The target was a Pseudoalteromonas orphan protein.

Target sequence: MLENTKLIDLVFGRIVKTVLKLILKFLQQNAEHIYCEFSMSYNYNGSLIQIAHPVQSISVNKSNVIFADKTGLKNTRFATNSDARLFVNWLKTS

Starting nanobody sequence: QVQLVESGGGLVQPGGSLRLSCAASGFTSDNTDMGWYRQAPGKQRELVARFKSDGRTEYADSVKGRFTISGDNAKNTVYLQMNSLKPEDTAVYYCNAIEKLDSPRVLSVSYWGQGTQVTVSS

A model of the two together, with the target as the first chain:
Amino acid sequence: MLENTKLIDLVFGRIVKTVLKLILKFLQQNAEHIYCEFSMSYNYNGSLIQIAHPVQSISVNKSNVIFADKTGLKNTRFATNSDARLFVNWLKTS
Amino acid sequence: QVQLVESGGGLVQPGGSLRLSCAASGFTSDNTDMGWYRQAPGKQRELVARFKSDGRTEYADSVKGRFTISGDNAKNTVYLQMNSLKPEDTAVYYCNAIEKLDSPRVLSVSYWGQGTQVTVSS
């Protein structure tokens, strides 16, 4: 097998480039899908809060956070309003 | 961080008026709907009025013609003018905001204020 660059320079080289781009796009799309469905956790004073992305909605009421993720509604209560807001910001940006 | 602060509640006689204010801070999006809900003792929380990010308004049937919601985008504030108050308007009134995000991981965040008591009694 000659160098891959010679395959790119032939008529089939354009086809190979196009197929490789489609394969990479497919792999990226599947990786993004798998990544979006990954479960994540947030550690709050030794308690783990599980998150199954995507999160459809978050409802923040003082120190109480209710969110709807892939597995359903989850209700989490924090010691302070500030702790609840740190969690919400982490969800929005992570 | 987003905060909602309600004010303007109180005790008023039937037929009176009150003006509620909700000052918001910390929003990063123009795509935010704001509004008022109320909850009377022993009842479920219900929508009173909503001021949408596109300027449209919505009202519960029970308050149409008596309550007016308005917004001031320069101050991130929504107001509820309540006229011709009736005893059945007695409730805790909550400011609510829905921030719509441009994110595939989190679509929206709903925030609630602490509530302000409105009591209509002779």

All structures and effects of sequence changes were computed predictions, not measurements.

## Design 1: Positions 104 and 111

The model suggested that P104→T/Y111→R left affinity lower than in the starting nanobody, which remained the reference, meaning the best design so far.

In the binder's CDR3 loop, P104 had only grazed target P54, while Y111 had rested against target V60 and hydrogen-bonded to K92. The variant could not be placed reliably, so its contacts were unknown. An arginine near that lysine may have brought charge repulsion.

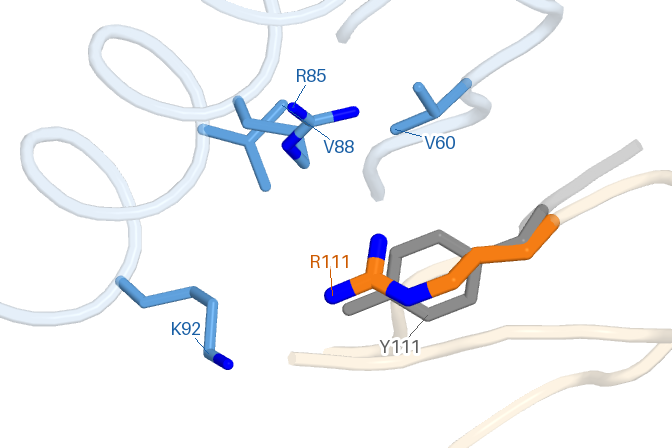
Y111→R near target V60, R85, V88 and K92, with the old side chain gray, the new one orange and target residues blue. These views use one predicted model apiece and draw its polar contacts as dashes; the text follows the consensus of the predictions, so the two can differ.

## Design 2: Positions 101, 106, 108 and 111

L101→T/V106→I/S108→A/Y111→F was a predicted regression from the reference.

Binder L101 and Y111 had both met target K92, while V106 and the backbone of S108 had engaged target I58. No dependable arrangement emerged for the variant. Shortening L101 and removing the Y111 hydroxyl could have loosened the hold on K92, though neither was tested alone.

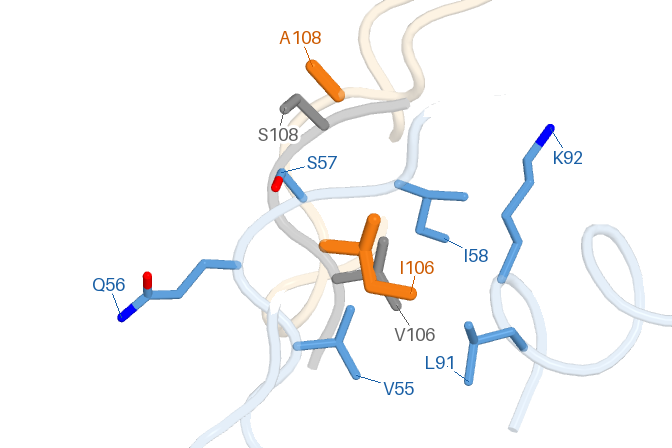
V106→I/S108→A beside target V55 to I58, L91 and K92.

## Design 3: Positions 99, 105, 108 and 110

The variant E99→R/R105→S/S108→T/S110→N gave a predicted affinity loss.

Binder E99 had formed a salt bridge with target K92, and the other three positions had made backbone hydrogen bonds to target V55, I58 and V60. The new binding geometry was uncertain, but reversing the charge opposite K92 was a plausible cost.

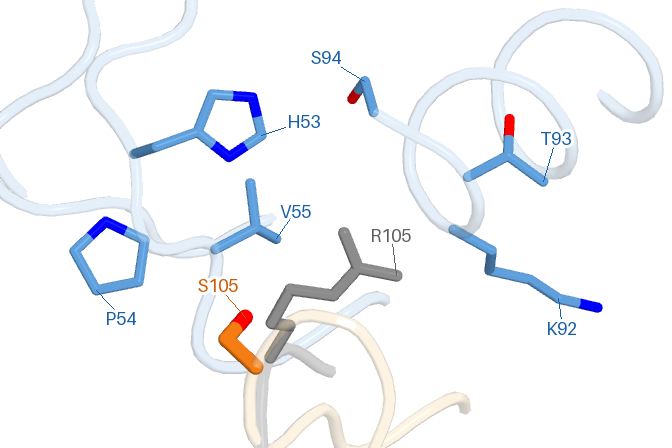
R105→S among target H53 to V55 and K92 to S94.

## Design 4: Positions 101, 105, 107 and 108

My read on the prediction for L101→T/R105→E/L107→T/S108→A was a probable loss in affinity.

Binder L101 had leaned on target K92, R105 on H53 and S94, and L107 on Q56. The model did not settle on a complex. Threonine offers less nonpolar surface than leucine, so thinner packing may have contributed, as may the reversed charge at 105.

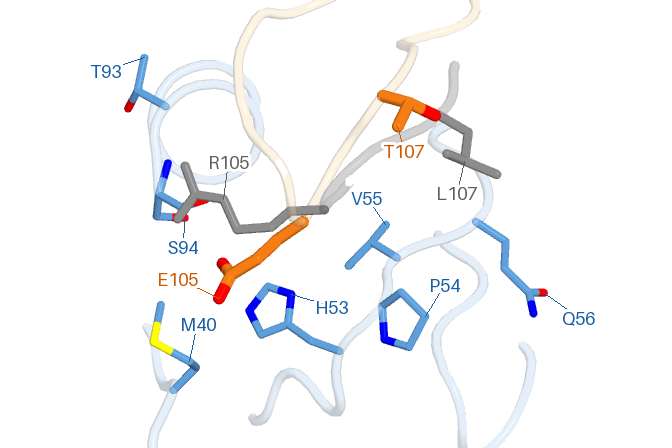
R105→E/L107→T near target M40, H53 to Q56, T93 and S94.

## Design 5: Positions 106, 107, 109 and 110

The model suggested that V106→T/L107→I/V109→S/S110→K lowered affinity, so the starting sequence stayed the reference.

Binder V106 and V109 had both covered target I58, with V109 also reaching K92. Polar replacements would be expected to suit that hydrocarbon surface poorly. Without a trustworthy structure, their effect could not be separated from the changes at 107 and 110.

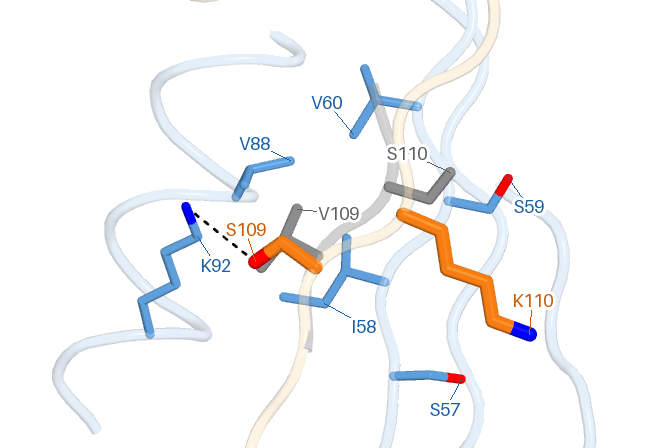
V109→S/S110→K by target S57 to V60, V88 and K92.

## Design 6: Positions 31, 54, 101 and 108

N31→D/D54→N/L101→F/S108→T was a predicted improvement, and all four substitutions entered the reference.

Binder F101 lay against target K92 as leucine had, now offering an aromatic face to the lysine. T108 kept the backbone pairing with target I58 and added hydrogen bonds to the backbone of Q56. Binder positions 31 and 54 made no lasting contact before or after.

The CDR3 pair was therefore the likelier source of the gain, though nothing isolated it. S108→T had also appeared in design 3, where it did not rescue the combination.

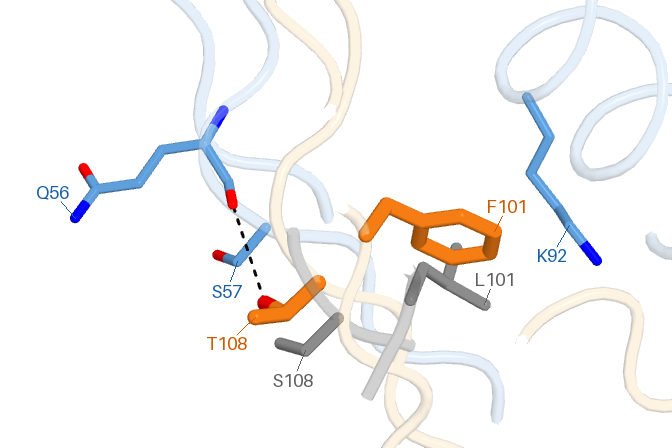
L101→F/S108→T with target Q56, S57 and K92.

## Design 7: Positions 105 and 109

The variant R105→Q/V109→L gave a large predicted affinity loss.

In the reference, binder R105 touched target F38 and S94 and hydrogen-bonded to the backbones of V55 and S94. V109 sat against target I58 and K92. The variant's placement was unreliable. Glutamine may have lacked arginine's reach, or leucine may have fitted poorly where the smaller, strand-favoring valine had been.

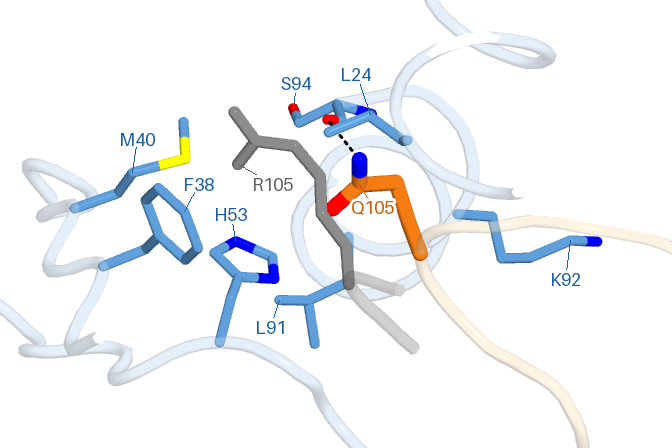
R105→Q near target F38, H53, L91, K92 and S94.

## Design 8: Positions 105, 107, 110 and 111

I read the prediction for R105→Y/L107→Y/S110→A/Y111→F as probably weaker binding.

The backbone pairing with target V55, I58 and V60 survived. Binder Y105 exchanged target S94 for H53, Y107 added P54, and F111 reached R85 but lost the hydrogen bond to K92. The extra aromatic packing apparently did not repay the lost polar contacts.

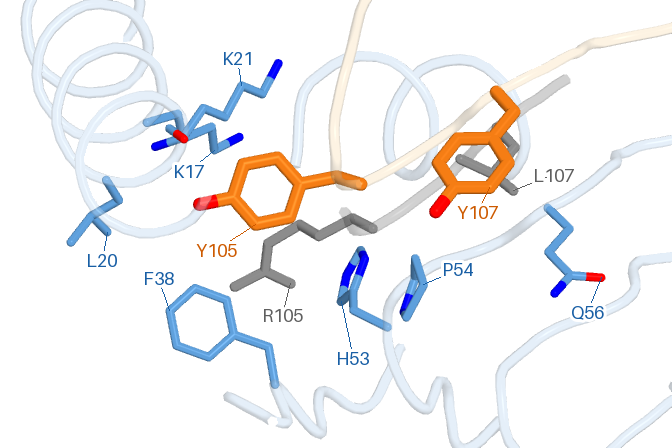
R105→Y/L107→Y near target F38, H53, P54 and Q56.

## Design 9: Positions 28 and 105

The model suggested that T28→N/R105→K left affinity lower than before.

Binder N28 preserved threonine's hydrogen bond to target K92 and added packing there. K105 kept a positive charge but traded target F38 for H53 and lost the hydrogen bond to the S94 backbone. Arginine's branched tip may have mattered beyond its charge, although the change at 28 could also have contributed.

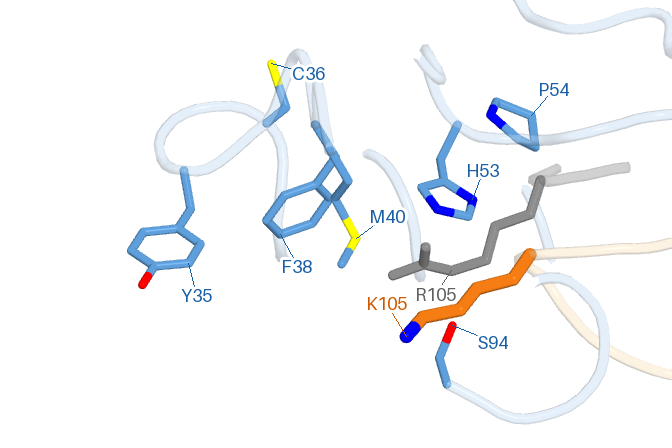
R105→K near target F38, M40, H53, P54 and S94.

## Design 10: Positions 32 and 102

T32→V/D102→S was a computed improvement on the reference, and both substitutions were carried forward.

Neither binder position touched the target consistently before or after, so direct contacts did not explain the gain. The loop did sit differently in this new reference. Binder R105 hydrogen-bonded to the backbone of target L91 and K92, and L107 spread across target V55 to I58 and K92. An indirect effect on loop shape was one possibility.

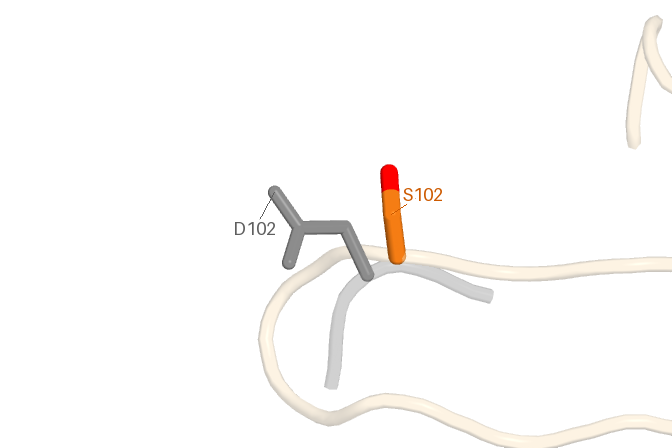
D102→S, with no target residue close enough to be drawn.

## Design 11: Positions 101 and 106

The variant F101→L/V106→P came out near parity in predicted affinity and was not adopted.

Binder L101 still met target K92, and position 106 only brushed the target as either valine or proline. R105 lost its hydrogen bond to the K92 backbone without an evident net cost. Phenylalanine thus seemed dispensable at 101, unless proline compensated for its removal.

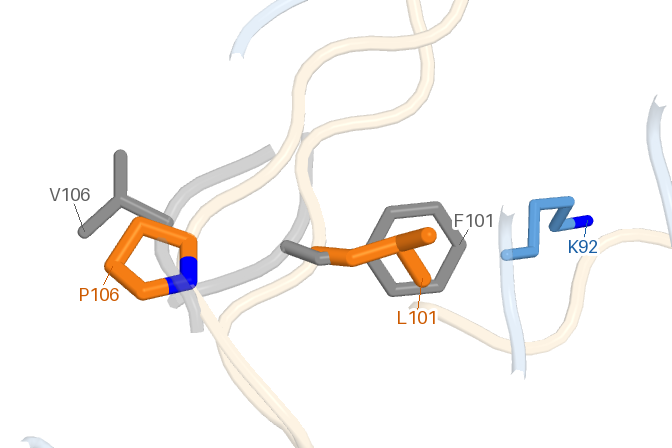
F101→L/V106→P with target K92.

## Design 12: Positions 99 and 110

My read on E99→D/S110→H was a large loss in predicted affinity.

The model found no convincing placement for this variant. Aspartate kept the charge of binder E99 but was one carbon shorter, which may have strained the salt bridge to target K92. Histidine added bulk where S110 had fitted against target S59, between backbone bonds to I58 and V60. Either could have been responsible.

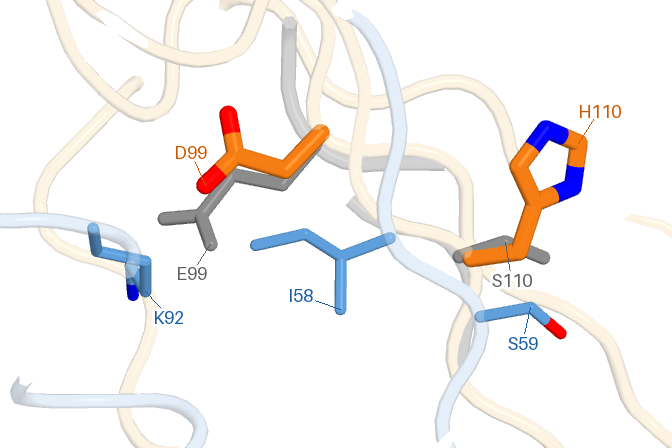
E99→D/S110→H laid onto the earlier design's pose, with target I58, S59 and K92.

## Design 13: Positions 31 and 107

The model suggested that D31→N/L107→R left affinity far lower.

Binder position 31 still had no stable contact. R107 engaged target Q56 and the V55 backbone but gave up leucine's packing against S57, I58 and K92. R105 also shifted, leaving the backbone of target L91 and K92 for F38, V55 and S94. A positive side chain was probably a poor match for the patch between I58 and K92.

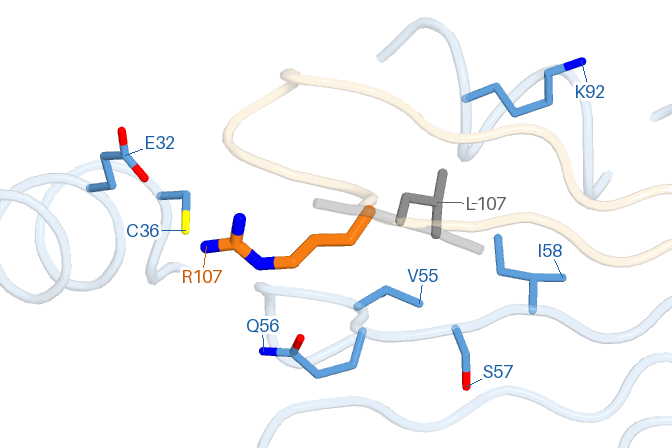
L107→R near target V55 to I58 and K92.

## Design 14: Positions 103 and 107

S103→Y/L107→F was a predicted improvement and became the reference.

Binder F107 rested on target Q56 and K92, a narrower set of partners than leucine's, and Y111 gained packing against target R85. Position 103 made no persistent contact as serine or tyrosine. A flat ring may have suited the long glutamine and lysine side chains, though an indirect contribution from Y103 could not be excluded.

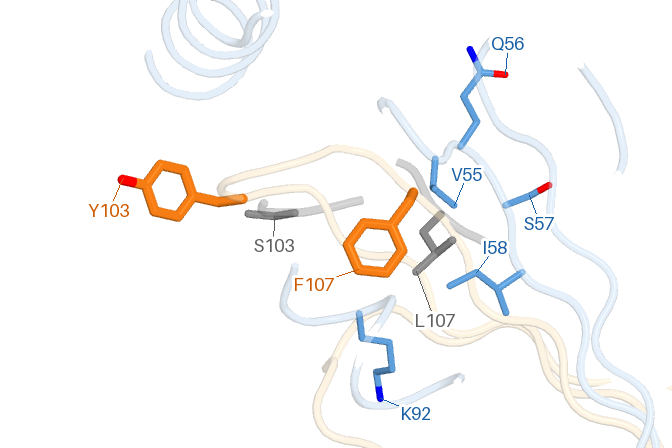
S103→Y/L107→F with target V55 to I58 and K92.

## Design 15: Positions 101 and 110

The variant F101→R/S110→W gave a steep predicted affinity loss.

Binder R101 hardly reached target K92, consistent with repulsion between like charges. W110 retained serine's backbone bonds and its contact with target S59, but its bulk may have disturbed the neighboring fit. Y111 lost its packing on target R85, and a hydrogen bond gained from binder T28 to K92 evidently did not compensate.

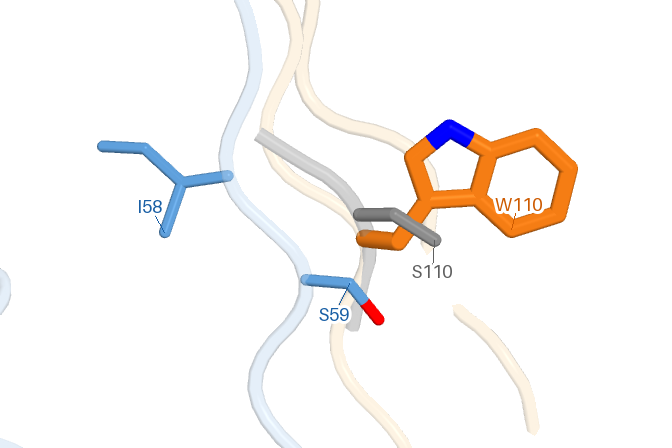
S110→W beside target I58 and S59.

## Design 16: Positions 105 and 110

I read the prediction for R105→K/S110→L as probably much weaker binding.

Binder K105 bonded to the backbone of target S94 instead of L91 and K92. L110 kept serine's contacts, yet Y111 again came away from target R85. Both lysine at 105 and a larger residue at 110 had featured in earlier losses, so both were plausible causes.

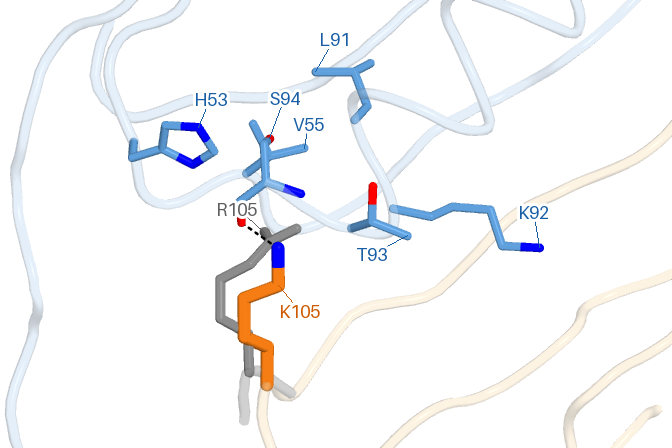
R105→K near target H53, V55 and L91 to S94.

## Design 17: Positions 107 and 110

The model suggested that F107→L/S110→D reduced affinity, leaving the reference unchanged.

Binder L107 recovered its broad packing, and D110 maintained the backbone pairing. However, Y111 lost target R85, and binder W112 lost its hydrogen bond to target S59. The cost may have fallen on these neighbors, and either substitution could have caused it.

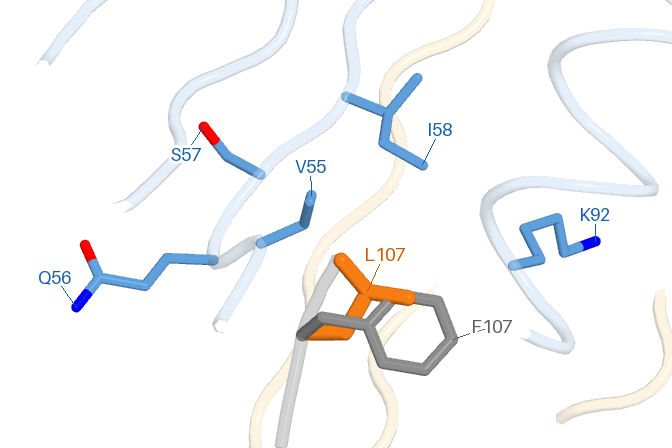
F107→L with target V55 to I58 and K92.

## What the target wanted

Design 14 was the best overall, with predicted binding far better than the start. It carried N31→D/T32→V/D54→N/L101→F/D102→S/S103→Y/L107→F/S108→T.

Final sequence: QVQLVESGGGLVQPGGSLRLSCAASGFTSDDVDMGWYRQAPGKQRELVARFKSNGRTEYADSVKGRFTISGDNAKNTVYLQMNSLKPEDTAVYYCNAIEKFSYPRVFTVSYWGQGTQVTVSS

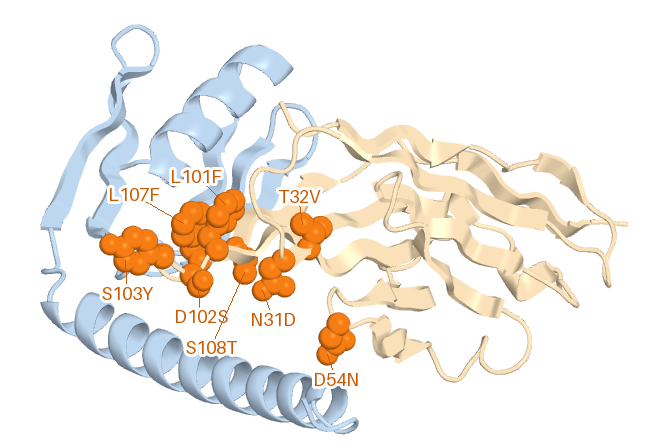
The final complex, with the target pale blue, the binder pale orange and side chains that differ from the start as orange spheres.

The predictions favored a binder that paired like an extra strand with target Q56 to V60, through the backbones of T108, S110 and framework W112. Compact threonine and valine suited 108 and 109. Every design replacing S110 fared worse, even with the smaller alanine, so its hydroxyl as well as its size may have mattered, though it was never changed alone.

They also favored surrounding target K92, with glutamate at 99 for a salt bridge, nonpolar side chains at 101, 107 and 109 for packing, and arginine at 105 to bond with the nearby backbone. Binder Y111 covered target V60 and R85, with framework Q1 and V2 also meeting R85.

The changes to avoid, judging from these combined substitutions, were positive charges at 99, 101, 107 or 111, small polar residues in the nonpolar cluster, and replacements of E99, R105 or S110, even conservative ones. Positions without direct contact, such as 32 and 102, also offered room for predicted gains.